Biochemist: Which part of the target does this binder cover?

Structural biologist: A helical face of the bacteriocin immunity protein from Pediococcus stilesii. It mixes small and greasy side chains with positive charges, plus a few acidic residues. The binder is a nanobody, which reaches that face with its three CDR loops and some framework. Everything we discuss, structures and outcomes alike, is computed; no assay stands behind it.

Biochemist: Here are the two sequences, each numbered straight along its chain.
Target: MSIKQYHEREQQLLQTINTILTKNISADERAILKNAQEELMRSVYFPSVTGELQGALTPLAVGGHLSKDVADLYTLLLNPQLMNHHLGEGIIMSWGNLFK
Starting binder: QVQLQESGGGLVQAGGSLRLSCAVSGIIFSDSAMYWYRQAPGKQRELVAIILITGRTIYADSAKGRFTISRDNTKNTVYLQMDNLKPEDTAVYYCNAEYRLRDYWGQGTQVTVSS

Predicted complex (target, then binder):
């Protein structure tokens, strides 16, 4: 993956998080996403951000507590190859229909 | 009426410890994630620590290994234990809660770490 594609993925993930944060999600989901938002804005190393975000969401996923939009994001985090494909095409949320 | 009240700030020598408290009223505390932020003079406010409803914790890199966030749902209070304090920890520390899509902030408490 090129450095240009890497930076595009960071921007698209940040945009996706910003969108989900406008929705009615649980307090813990919101806190986890706010931390990832902070890290992306501070240019924390991208694989660390995605790994931490995935790790923080996994207990909610296992417990069945993910909101629809957060579950779609979580699915993309689990599938890095799918994330790269969809982020490179610019639309994450349309692909999320496969997992609804 | 939502109120967040920080306490426990003060002047401490480098290497010392402080415990901040934040008493919360006007929200369902046990249903809220709680946050500590800090703002040093001339800098942007930064996230320090989060404690989730489940009790799980998340720390900024600057806080890891030195600070501990905790909560007591019977007292509607969140705490920040700060150990091995450094002069760069000098800041106003803010308690924050998000409740029903709104952010609520305390007035802040000053922490000053002298060399």
């Amino acid at each position: 993956m090129s450095i240009k594609q890497y930076h595009e993925r960071e921007q698209q993930l940040l945009q996706t998080i910003n969108t989900i944060l406008t929705k009615n999600i649980s307090a813990d989901e919101r806190a986890i996403l706010k931390n990832a938002q902070e890290e992306l804005m501070r240019s924390v190393y991208f694989p660390s951000v995605t790994g931490e975000l995935q790790g923080a969401l996994t207990p909610l996923a296992v417990g069945g507590h993910l909101s629809k939009d957060v579950a779609d994001l979580y699915t993309l985090l689990l599938n890095p190859q799918l994330m790269n494909h969809h982020l490179g095409e610019g639309i994450i949320m349309s692909w999320g229909n496969l997992f609804k | 009426q939502v109120q967040l009240q920080e306490s426990g700030g003060g002047l401490v020598q480098a290497g010392g410890s402080l415990r901040l408290s934040c008493a919360v009223s006007g929200i369902i505390f046990s249903d809220s994630a709680m946050y500590w932020y800090r703002q040093a003079p001339g800098k942007q406010r930064e996230l320090v620590a989060i404690i989730l409803i489940t009790g799980r914790t998340i720390y900024a890199d600057s806080a890891k290994g030195r600070f501990t966030i905790s909560r007591d749902n019977t007292k509607n209070t969140v705490y920040l234990q700060m150990d091995n304090l450094k002069p760069e920890d000098t800041a106003v520390y803010y308690c924050n809660a998000e409740y029903r899509l709104r952010d609520y902030w305390g007035q802040g408490t000053q922490v000053t770490v002298s060399s």

Structural biologist: In the starting model, the binder's Tyr35, Ile50, Leu52 and Ile58 lie against the target's Ala31, Ile32, Lys34, Asn35 and Asp28. Binder acids Glu98 and Asp103 pair with target Arg30 and Lys34, and binder Glu46 pairs with target Arg42.

Biochemist: The first design puts leucine in place of Asp31, asparagine in place of Ile53, valine in place of Ile58 and glutamine in place of Glu98. Asp31 only grazes target Ala27. Ile53 sits on Asp28 and hydrogen-bonds to it through its backbone, Ile58 covers Ile32 and Asn35, and Glu98 has salt bridges to Arg30 and Lys34. What do these mutations do to binding?

Structural biologist: They are predicted to impair it severely, so the start remains the best design. The model finds no trustworthy placement for the variant. One likely contributor is glutamine, which is neutral and can't form Glu98's salt bridges, but four mutations came together.

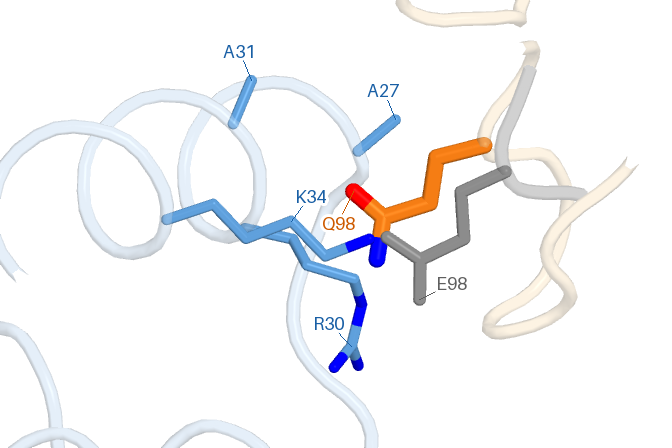
Glutamine (orange) in place of Glu98 (gray), laid onto the earlier pose, with target Ala27, Arg30, Ala31 and Lys34 in blue. These views use one predicted model apiece and draw its polar contacts as dashes; the text goes by what most predictions agree on, which may be fewer bonds.

Biochemist: Next, tyrosine in place of Leu52, tyrosine in place of Ile53 and tryptophan in place of Arg56, all in CDR2. Leu52 packs against target Asp28 and Ile32, and Ile53 holds Asp28. Arg56 rests on Ala56 and Pro59, and its side chain hydrogen-bonds to the backbone of Ala56. Any binding benefit?

Structural biologist: None; the prediction makes it a serious liability. Again no reliable pose emerges. Three large aromatic rings may simply be too much bulk for this loop, though the result can't say which one matters most.

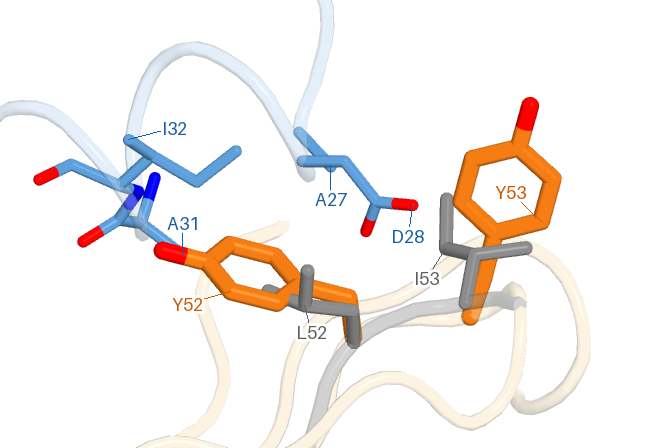
Tyrosines in place of Leu52 and Ile53, laid onto the earlier pose, near target Ala27, Asp28, Ala31 and Ile32.

Biochemist: Back to the start, then, with valine in place of Ala33, glycine in place of Arg56 and phenylalanine in place of Leu101. Ala33 lightly touches Ala27, Asp28 and Ala31 of the target. Arg56 has the contacts we just described, and Leu101 brushes Arg30. Would this variant bind weaker than the best design so far, or stronger?

Structural biologist: Stronger, by a clear margin in the predictions, so it becomes the best design so far. Val33 now packs on target Ala27 and Ala31, and Phe101 on Arg30. Gly56 has no steady contact. Elsewhere, Thr54's side chain gains a hydrogen bond to Asp28 and Ile58 reaches Ala56, while Tyr35 loses its packing on Ala31 and Lys34, and Leu47 its packing on Asn35. The larger side chains at 33 and 101 may help by covering more surface, but the credit can't be divided.

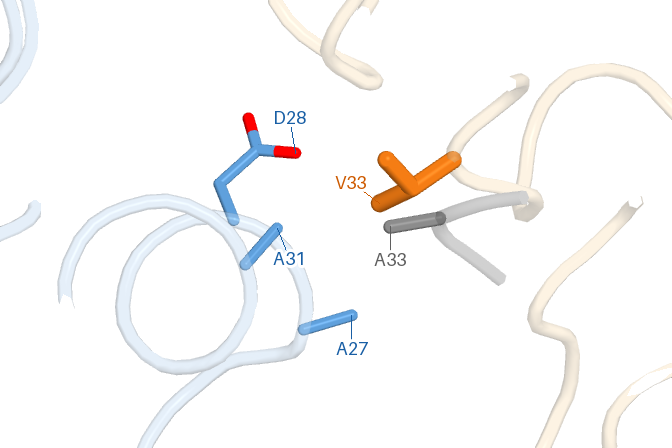
Valine in place of Ala33, with target Ala27, Asp28 and Ala31.

Biochemist: On that new background: tyrosine in place of Leu52, asparagine in place of Thr54 and methionine in place of Ile58. Leu52 still packs on Asp28 and Ile32. Thr54 hydrogen-bonds to Asp28 through both backbone and side chain, and Ile58 covers Ile32 and Ala56. Does the binder now hold the target more or less avidly?

Structural biologist: Far less avidly, it's predicted, so the mutations are dropped. The model can't place the complex with confidence. Tyr52 is bulkier and more polar than the leucine that met Ile32, which may hurt, but its partners could be as much to blame.

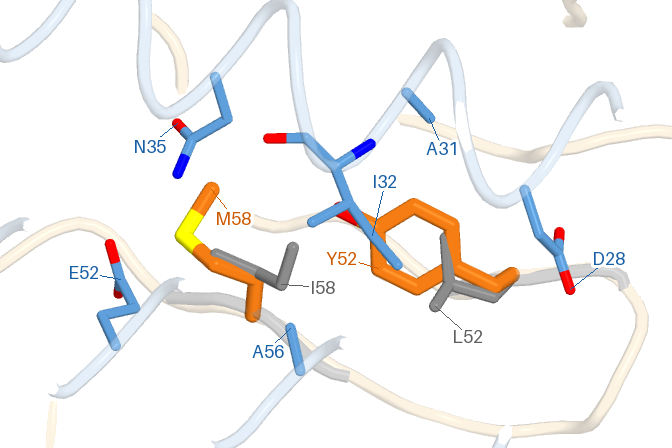
Tyrosine in place of Leu52 and methionine in place of Ile58, laid onto the earlier pose, near target Asp28, Ala31, Ile32, Asn35, Glu52 and Ala56.

Biochemist: Now isoleucine in place of Leu52, glutamate in place of Ile53, proline in place of Thr54 and arginine in place of Tyr59. The first three positions all contact target Asp28, and Tyr59 just grazes Glu52. Can you tell me whether this damages the interface?

Structural biologist: Yes, binding is expected to suffer heavily, and the best design stands. No dependable contacts can be read from the model. Glu53 would put a negative charge beside the negative Asp28, a plausible source of repulsion.

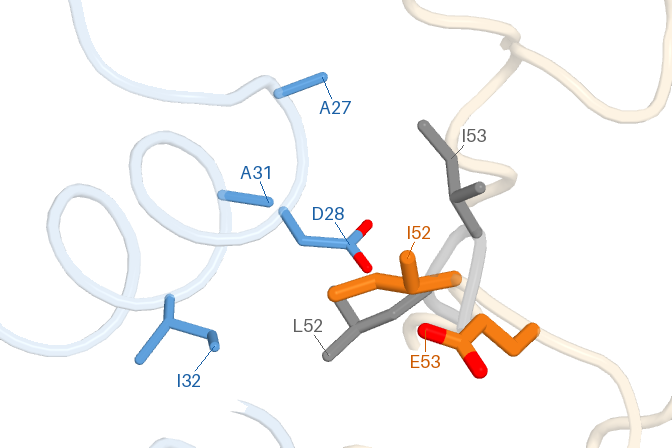
Isoleucine in place of Leu52 and glutamate in place of Ile53, laid onto the earlier pose, near target Ala27, Asp28, Ala31 and Ile32.

Biochemist: Consider tyrosine in place of Val33, valine in place of Ile53 and aspartate in place of Glu98. Val33 packs on target Ala27 and Ala31, Ile53 sits on Asp28, and Glu98 bridges Arg30 and Lys34. What happens to binding?

Structural biologist: The predictions say it is badly impaired, so nothing carries over. The binding pose is lost to uncertainty. Tyr33 is much larger than valine and may crowd the small alanines. Asp98 keeps the negative charge on a shorter side chain, so charge loss isn't the explanation.

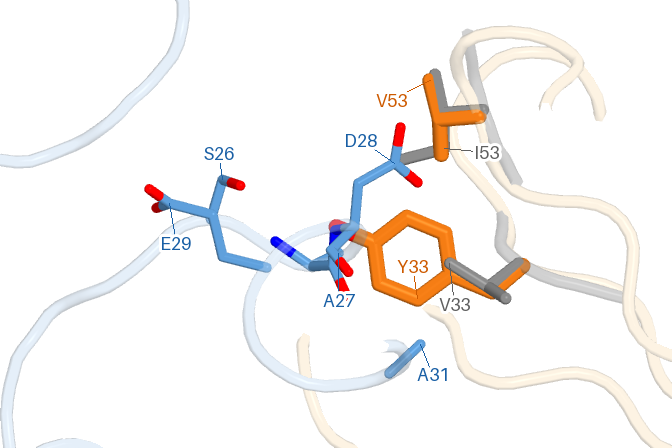
Tyrosine in place of Val33 and valine in place of Ile53, laid onto the earlier pose, near target Ser26, Ala27, Asp28, Glu29 and Ala31.

Biochemist: What about serine in place of Tyr35, lysine in place of Leu52 and lysine in place of Glu98? In the best design so far Tyr35 only skims Ala31, Leu52 packs on Asp28 and Ile32, and Glu98 holds Arg30 and Lys34. Any benefit there?

Structural biologist: No, a large predicted loss, and the best design is kept. The model offers no firm pose. Lys98 reverses the charge facing two positive target residues, so repulsion is a reasonable inference.

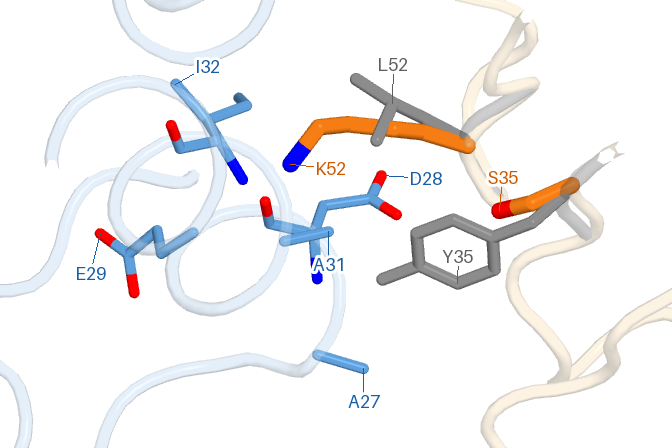
Serine in place of Tyr35 and lysine in place of Leu52, laid onto the earlier pose, near target Ala27, Asp28, Glu29, Ala31 and Ile32.

Biochemist: Four CDR2 mutations next: methionine in place of Ile50, glycine in place of Leu52, valine in place of Ile53 and alanine in place of Ile58. Ile50 packs on target Asn35, Leu52 on Asp28 and Ile32, Ile53 on Asp28, and Ile58 on Ile32 and Ala56. Weaker or stronger than the best design so far?

Structural biologist: Much weaker, most likely, so the loop stays as it was. The modelled complex is too uncertain to assign contacts. Gly52 and Ala58 strip away greasy surface that had met Ile32, which probably costs binding.

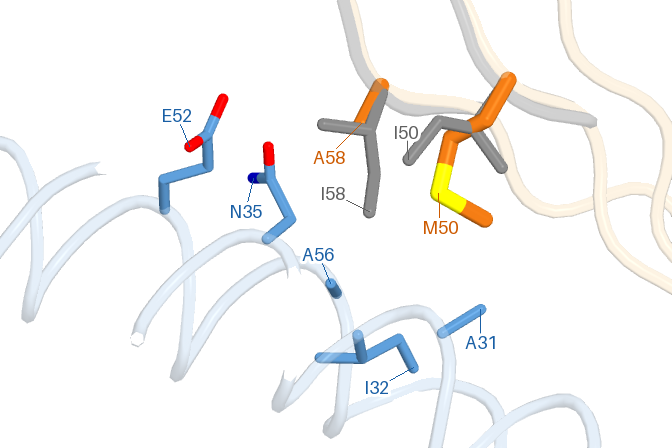
Methionine in place of Ile50 and alanine in place of Ile58, laid onto the earlier pose, near target Ala31, Ile32, Asn35, Glu52 and Ala56.

Biochemist: Then phenylalanine in place of Leu52, arginine in place of Ile53, tyrosine in place of Glu98 and glutamine in place of Arg102. The first three have the contacts already described, with Asp28, Ile32, Arg30 and Lys34, while Arg102 has no steady one. Is binding more or less avid?

Structural biologist: Much less avid, as predicted, and the best design is unchanged. There is no secure pose to interpret. Arg53 might be expected to attract Asp28, yet that didn't rescue the design. Tyr98 lacks the negative charge that paired with Arg30 and Lys34, which may be part of the problem.

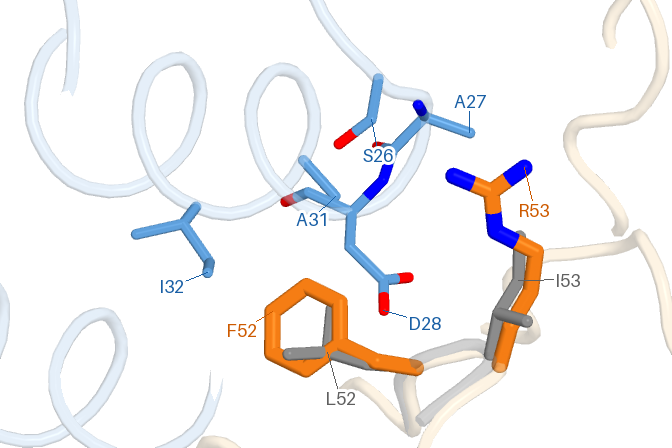
Phenylalanine in place of Leu52 and arginine in place of Ile53, laid onto the earlier pose, near target Ser26, Ala27, Asp28, Ala31 and Ile32.

Biochemist: A greasier set: phenylalanine in place of Tyr35, valine in place of Leu52 and phenylalanine in place of Ile53. Tyr35 lightly touches Ala31, Leu52 covers Asp28 and Ile32, and Ile53 binds Asp28. Does that damage the interface?

Structural biologist: Yes, severely by the predictions, so these mutations go no further. The model can't settle the binding pose. All three replacements are hydrophobic, so greasiness alone evidently isn't enough, but the contacts don't reveal which change does the harm.

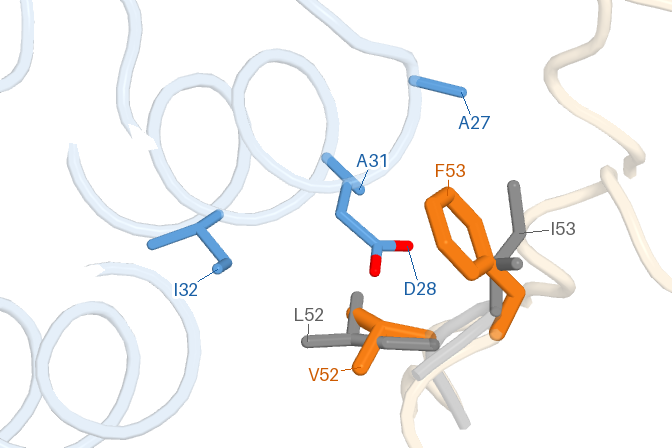
Valine in place of Leu52 and phenylalanine in place of Ile53, near target Ala27, Asp28, Ala31 and Ile32.

Biochemist: Try arginine in place of Tyr35, valine in place of Ile53 and leucine in place of Tyr59. Tyr35 brushes Ala31, Ile53 packs on Asp28 with a backbone hydrogen bond to it, and Tyr59 grazes Glu52. What is the effect on binding?

Structural biologist: It is predicted to impair binding strongly; the best design holds its place. This time the contacts can be read. Val53 keeps both the packing and the backbone hydrogen bond, and Leu59 still grazes Glu52. Arg35, however, lies near the target's Lys34, so repulsion between like charges is the likeliest cause.

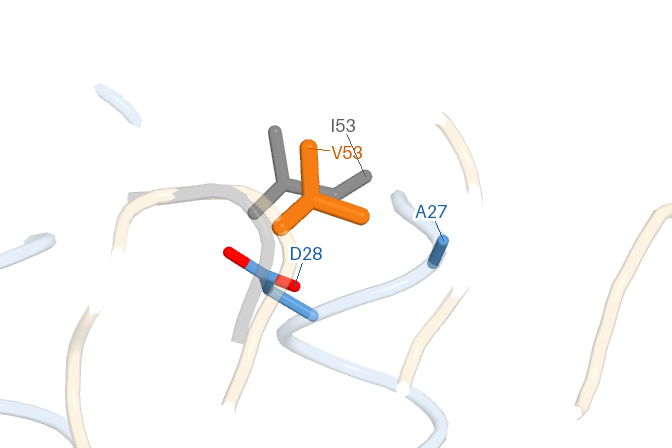
Valine in place of Ile53, with target Ala27 and Asp28.

Biochemist: Next, alanine in place of Val33, serine in place of Ile53, aspartate in place of Glu98 and leucine in place of Phe101. Val33 packs on Ala27 and Ala31, Ile53 on Asp28, and Phe101 on Arg30. Glu98 bridges Arg30 and Lys34. Any binding benefit?

Structural biologist: Yes, a plain predicted benefit, and this is now the best design so far. Ser53 keeps the backbone hydrogen bond to Asp28 and adds one from its side chain. Asp98 preserves both salt bridges. Ala33 still packs on Ala27, while Leu101 has no steady contact. Tyr35 packs on Ala31 and Lys34 again, and Arg45 gains a backbone hydrogen bond to target Arg42. Thr54 loses its hydrogen bonds to Asp28, and Ile58 its packing on Ala56. Polar Ser53 seems well suited to Asp28, though no variant isolates its effect.

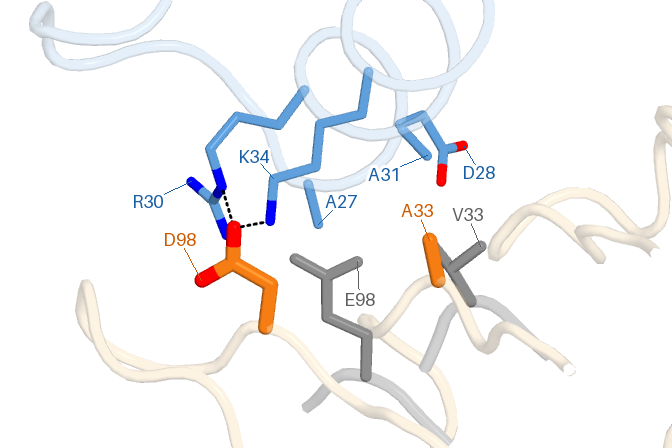
Alanine in place of Val33 and aspartate in place of Glu98, with target Ala27, Asp28, Arg30, Ala31 and Lys34.

Biochemist: From there, histidine in place of Tyr35, histidine in place of Asp98 and proline in place of Asp103. Tyr35 packs on Ala31 and Lys34, Asp98 pairs with Arg30 and Lys34, and Asp103 pairs with Lys34. Weaker or stronger?

Structural biologist: Far weaker, in all likelihood, so the best design is retained. The model gives no convincing pose. Two acids that faced positive target residues are gone, and losing that attraction is a sensible explanation.

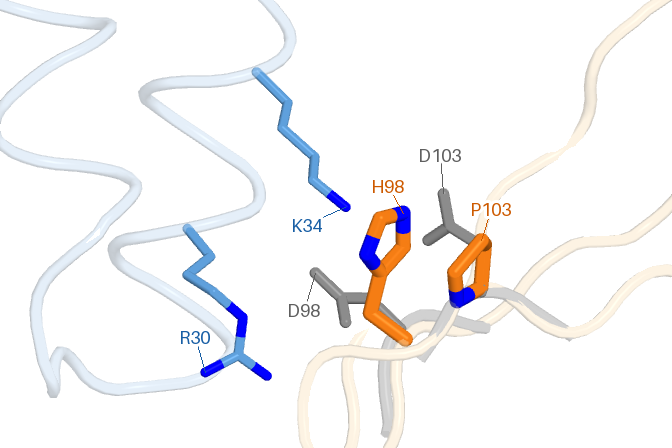
Histidine in place of Asp98 and proline in place of Asp103, laid onto the earlier pose, near target Arg30 and Lys34.

Biochemist: Now glycine in place of Ser32, isoleucine in place of Ser53, glycine in place of Asp98 and tyrosine in place of Asp103. Ser32 has no steady contact. Ser53 hydrogen-bonds to Asp28 through backbone and side chain, and the two acids hold Arg30 and Lys34. More avid, or less?

Structural biologist: Much less, it's predicted, and none of it is adopted. No confident contacts remain. Both CDR3 acids are again replaced by uncharged residues, which probably weakens the pull on Arg30 and Lys34. Ile53 worked in earlier designs, so it is hard to blame alone.

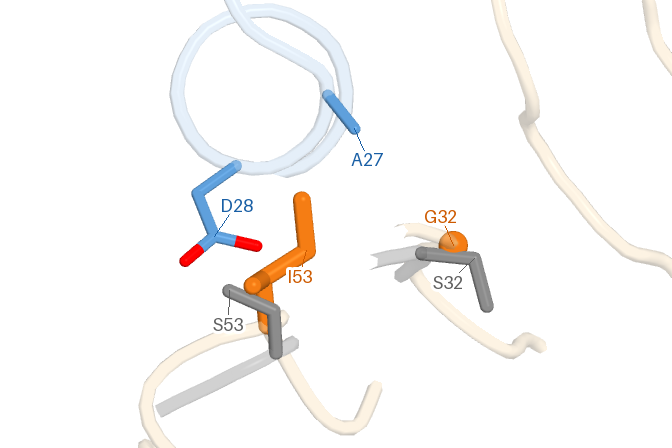
Glycine in place of Ser32 and isoleucine in place of Ser53, laid onto the earlier pose, near target Ala27 and Asp28.

Biochemist: How about threonine in place of Asp31, glutamate in place of Tyr35 and proline in place of Thr54? Asp31 grazes Ala27, Tyr35 packs on Ala31 and Lys34, and Thr54 now just touches Asp28. Is the interface damaged?

Structural biologist: Yes, the predicted damage is large, so the best design remains. Its pose is unresolved. Glu35 could in principle attract Lys34, but it gives up tyrosine's aromatic surface. The contacts don't show which loss matters.

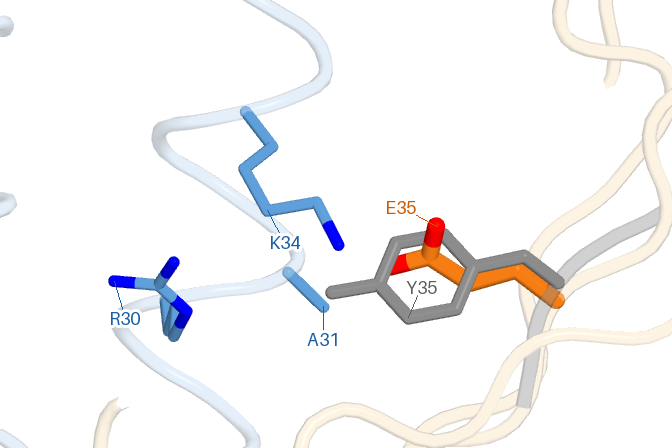
Glutamate in place of Tyr35, with target Arg30, Ala31 and Lys34.

Biochemist: And phenylalanine in place of Tyr35, proline in place of Leu52 and glycine in place of Asp98? Tyr35 covers Ala31 and Lys34, Leu52 covers Asp28 and Ile32, and Asp98 bridges Arg30 and Lys34. How does binding respond?

Structural biologist: Very poorly, according to the predictions, and the best design carries on. The placement is again unreliable. Gly98 has no charge to offer Arg30 or Lys34, a likely part of the loss, while Phe35 differs from tyrosine only by its missing hydroxyl.

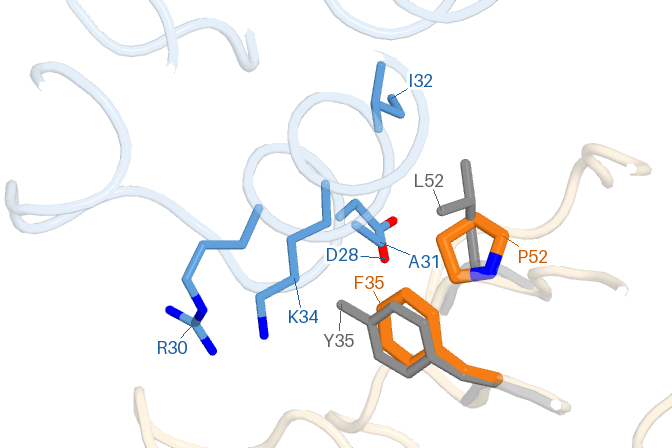
Phenylalanine in place of Tyr35 and proline in place of Leu52, laid onto the earlier pose, near target Asp28, Arg30, Ala31, Ile32 and Lys34.

Biochemist: Next, glycine in place of Ile58, glutamate in place of Asp98 and threonine in place of Asp103. Ile58 packs on Ile32 and Asn35, and the two acids make the salt bridges we know. Any gain?

Structural biologist: None; a heavy predicted loss, so the mutations are set aside. The model commits to no pose. Glu98 served in earlier designs, so suspicion falls more on Gly58, which loses greasy surface, and Thr103, which loses a charge.

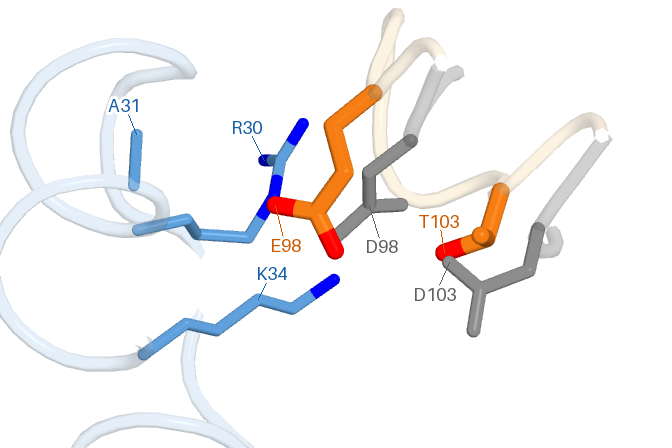
Glutamate in place of Asp98 and threonine in place of Asp103, laid onto the earlier pose, near target Arg30, Ala31 and Lys34.

Biochemist: Then methionine in place of Ala33, glutamate in place of Tyr35 and arginine in place of Thr54. Ala33 packs on Ala27, Tyr35 on Ala31 and Lys34, and Thr54 barely meets Asp28. Stronger or weaker than the best design so far?

Structural biologist: Much weaker, the predictions suggest, leaving the best design in place. No pose can be trusted. Met33 may be too long beside Ala27, but Glu35 and Arg54 changed as well.

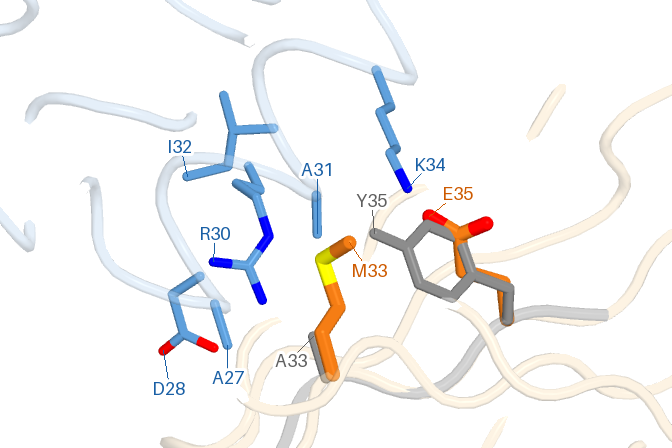
Methionine in place of Ala33 and glutamate in place of Tyr35, laid onto the earlier pose, near target Ala27, Asp28, Arg30, Ala31, Ile32 and Lys34.

Biochemist: Phenylalanine in place of Leu52, serine in place of Thr54, tyrosine in place of Asp98 and phenylalanine in place of Leu101. Leu52 packs on Asp28 and Ile32, Thr54 touches Asp28 lightly, Asp98 bridges Arg30 and Lys34, and Leu101 has no steady contact. Does avidity rise or fall?

Structural biologist: It falls sharply in the predictions, and the mutations are rejected. The model is unsure of the whole arrangement. Tyr98 can't replace aspartate's negative charge, which likely contributes. Phe101 was present in an earlier best design, so it is a weaker suspect.

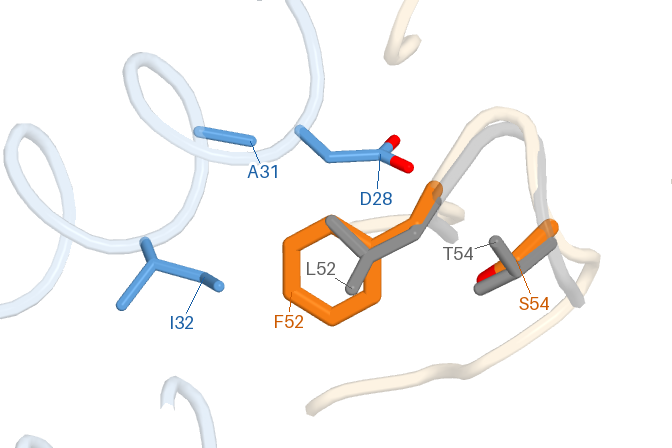
Phenylalanine in place of Leu52 and serine in place of Thr54, with target Asp28, Ala31 and Ile32.

Biochemist: So which design finishes best?

Structural biologist: The one with Ala33, Ser53, Asp98 and Leu101, which also keeps Gly56. It is predicted to bind far better than the start, from which it differs at just three positions: Ser53, Gly56 and Asp98.
Final binder: QVQLQESGGGLVQAGGSLRLSCAVSGIIFSDSAMYWYRQAPGKQRELVAIILSTGGTIYADSAKGRFTISRDNTKNTVYLQMDNLKPEDTAVYYCNADYRLRDYWGQGTQVTVSS

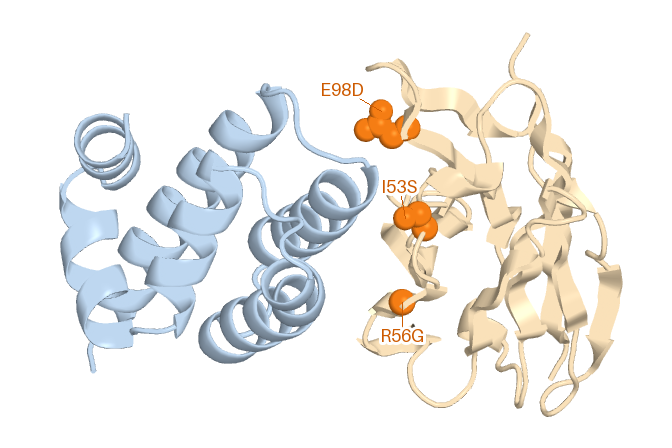
The whole final complex, target pale blue and binder pale orange, with side chains that differ from the start as orange spheres.

Biochemist: What does this target want from a binder?

Structural biologist: The predictions favor negative charge in CDR3, facing target Arg30 and Lys34. At 98, both aspartate and glutamate appear in good designs; neutral or positive replacements appear only in failures. Asp103 is best kept too. On the framework, Glu46 pairs with Arg42 and was never varied.

Biochemist: And the greasy part?

Structural biologist: Keep Leu52 and Ile58 against Ile32, with Ile50 beside them. Every replacement tried at those positions fell in a losing design, even conservative ones, though always alongside other mutations. Keep Tyr35 over Ala31 and Lys34, and avoid arginine there. Near Ala27, position 33 accepts alanine or valine, while tyrosine and methionine came only with losses.

Biochemist: And around Asp28?

Structural biologist: A small polar serine at 53 looks best, although isoleucine also served. Avoid glutamate there, and leave Thr54 alone. Position 56 can be glycine, giving up arginine's contacts without spoiling the design. Since mutations always came in groups, treat these as predicted preferences, with single changes the natural way to test them.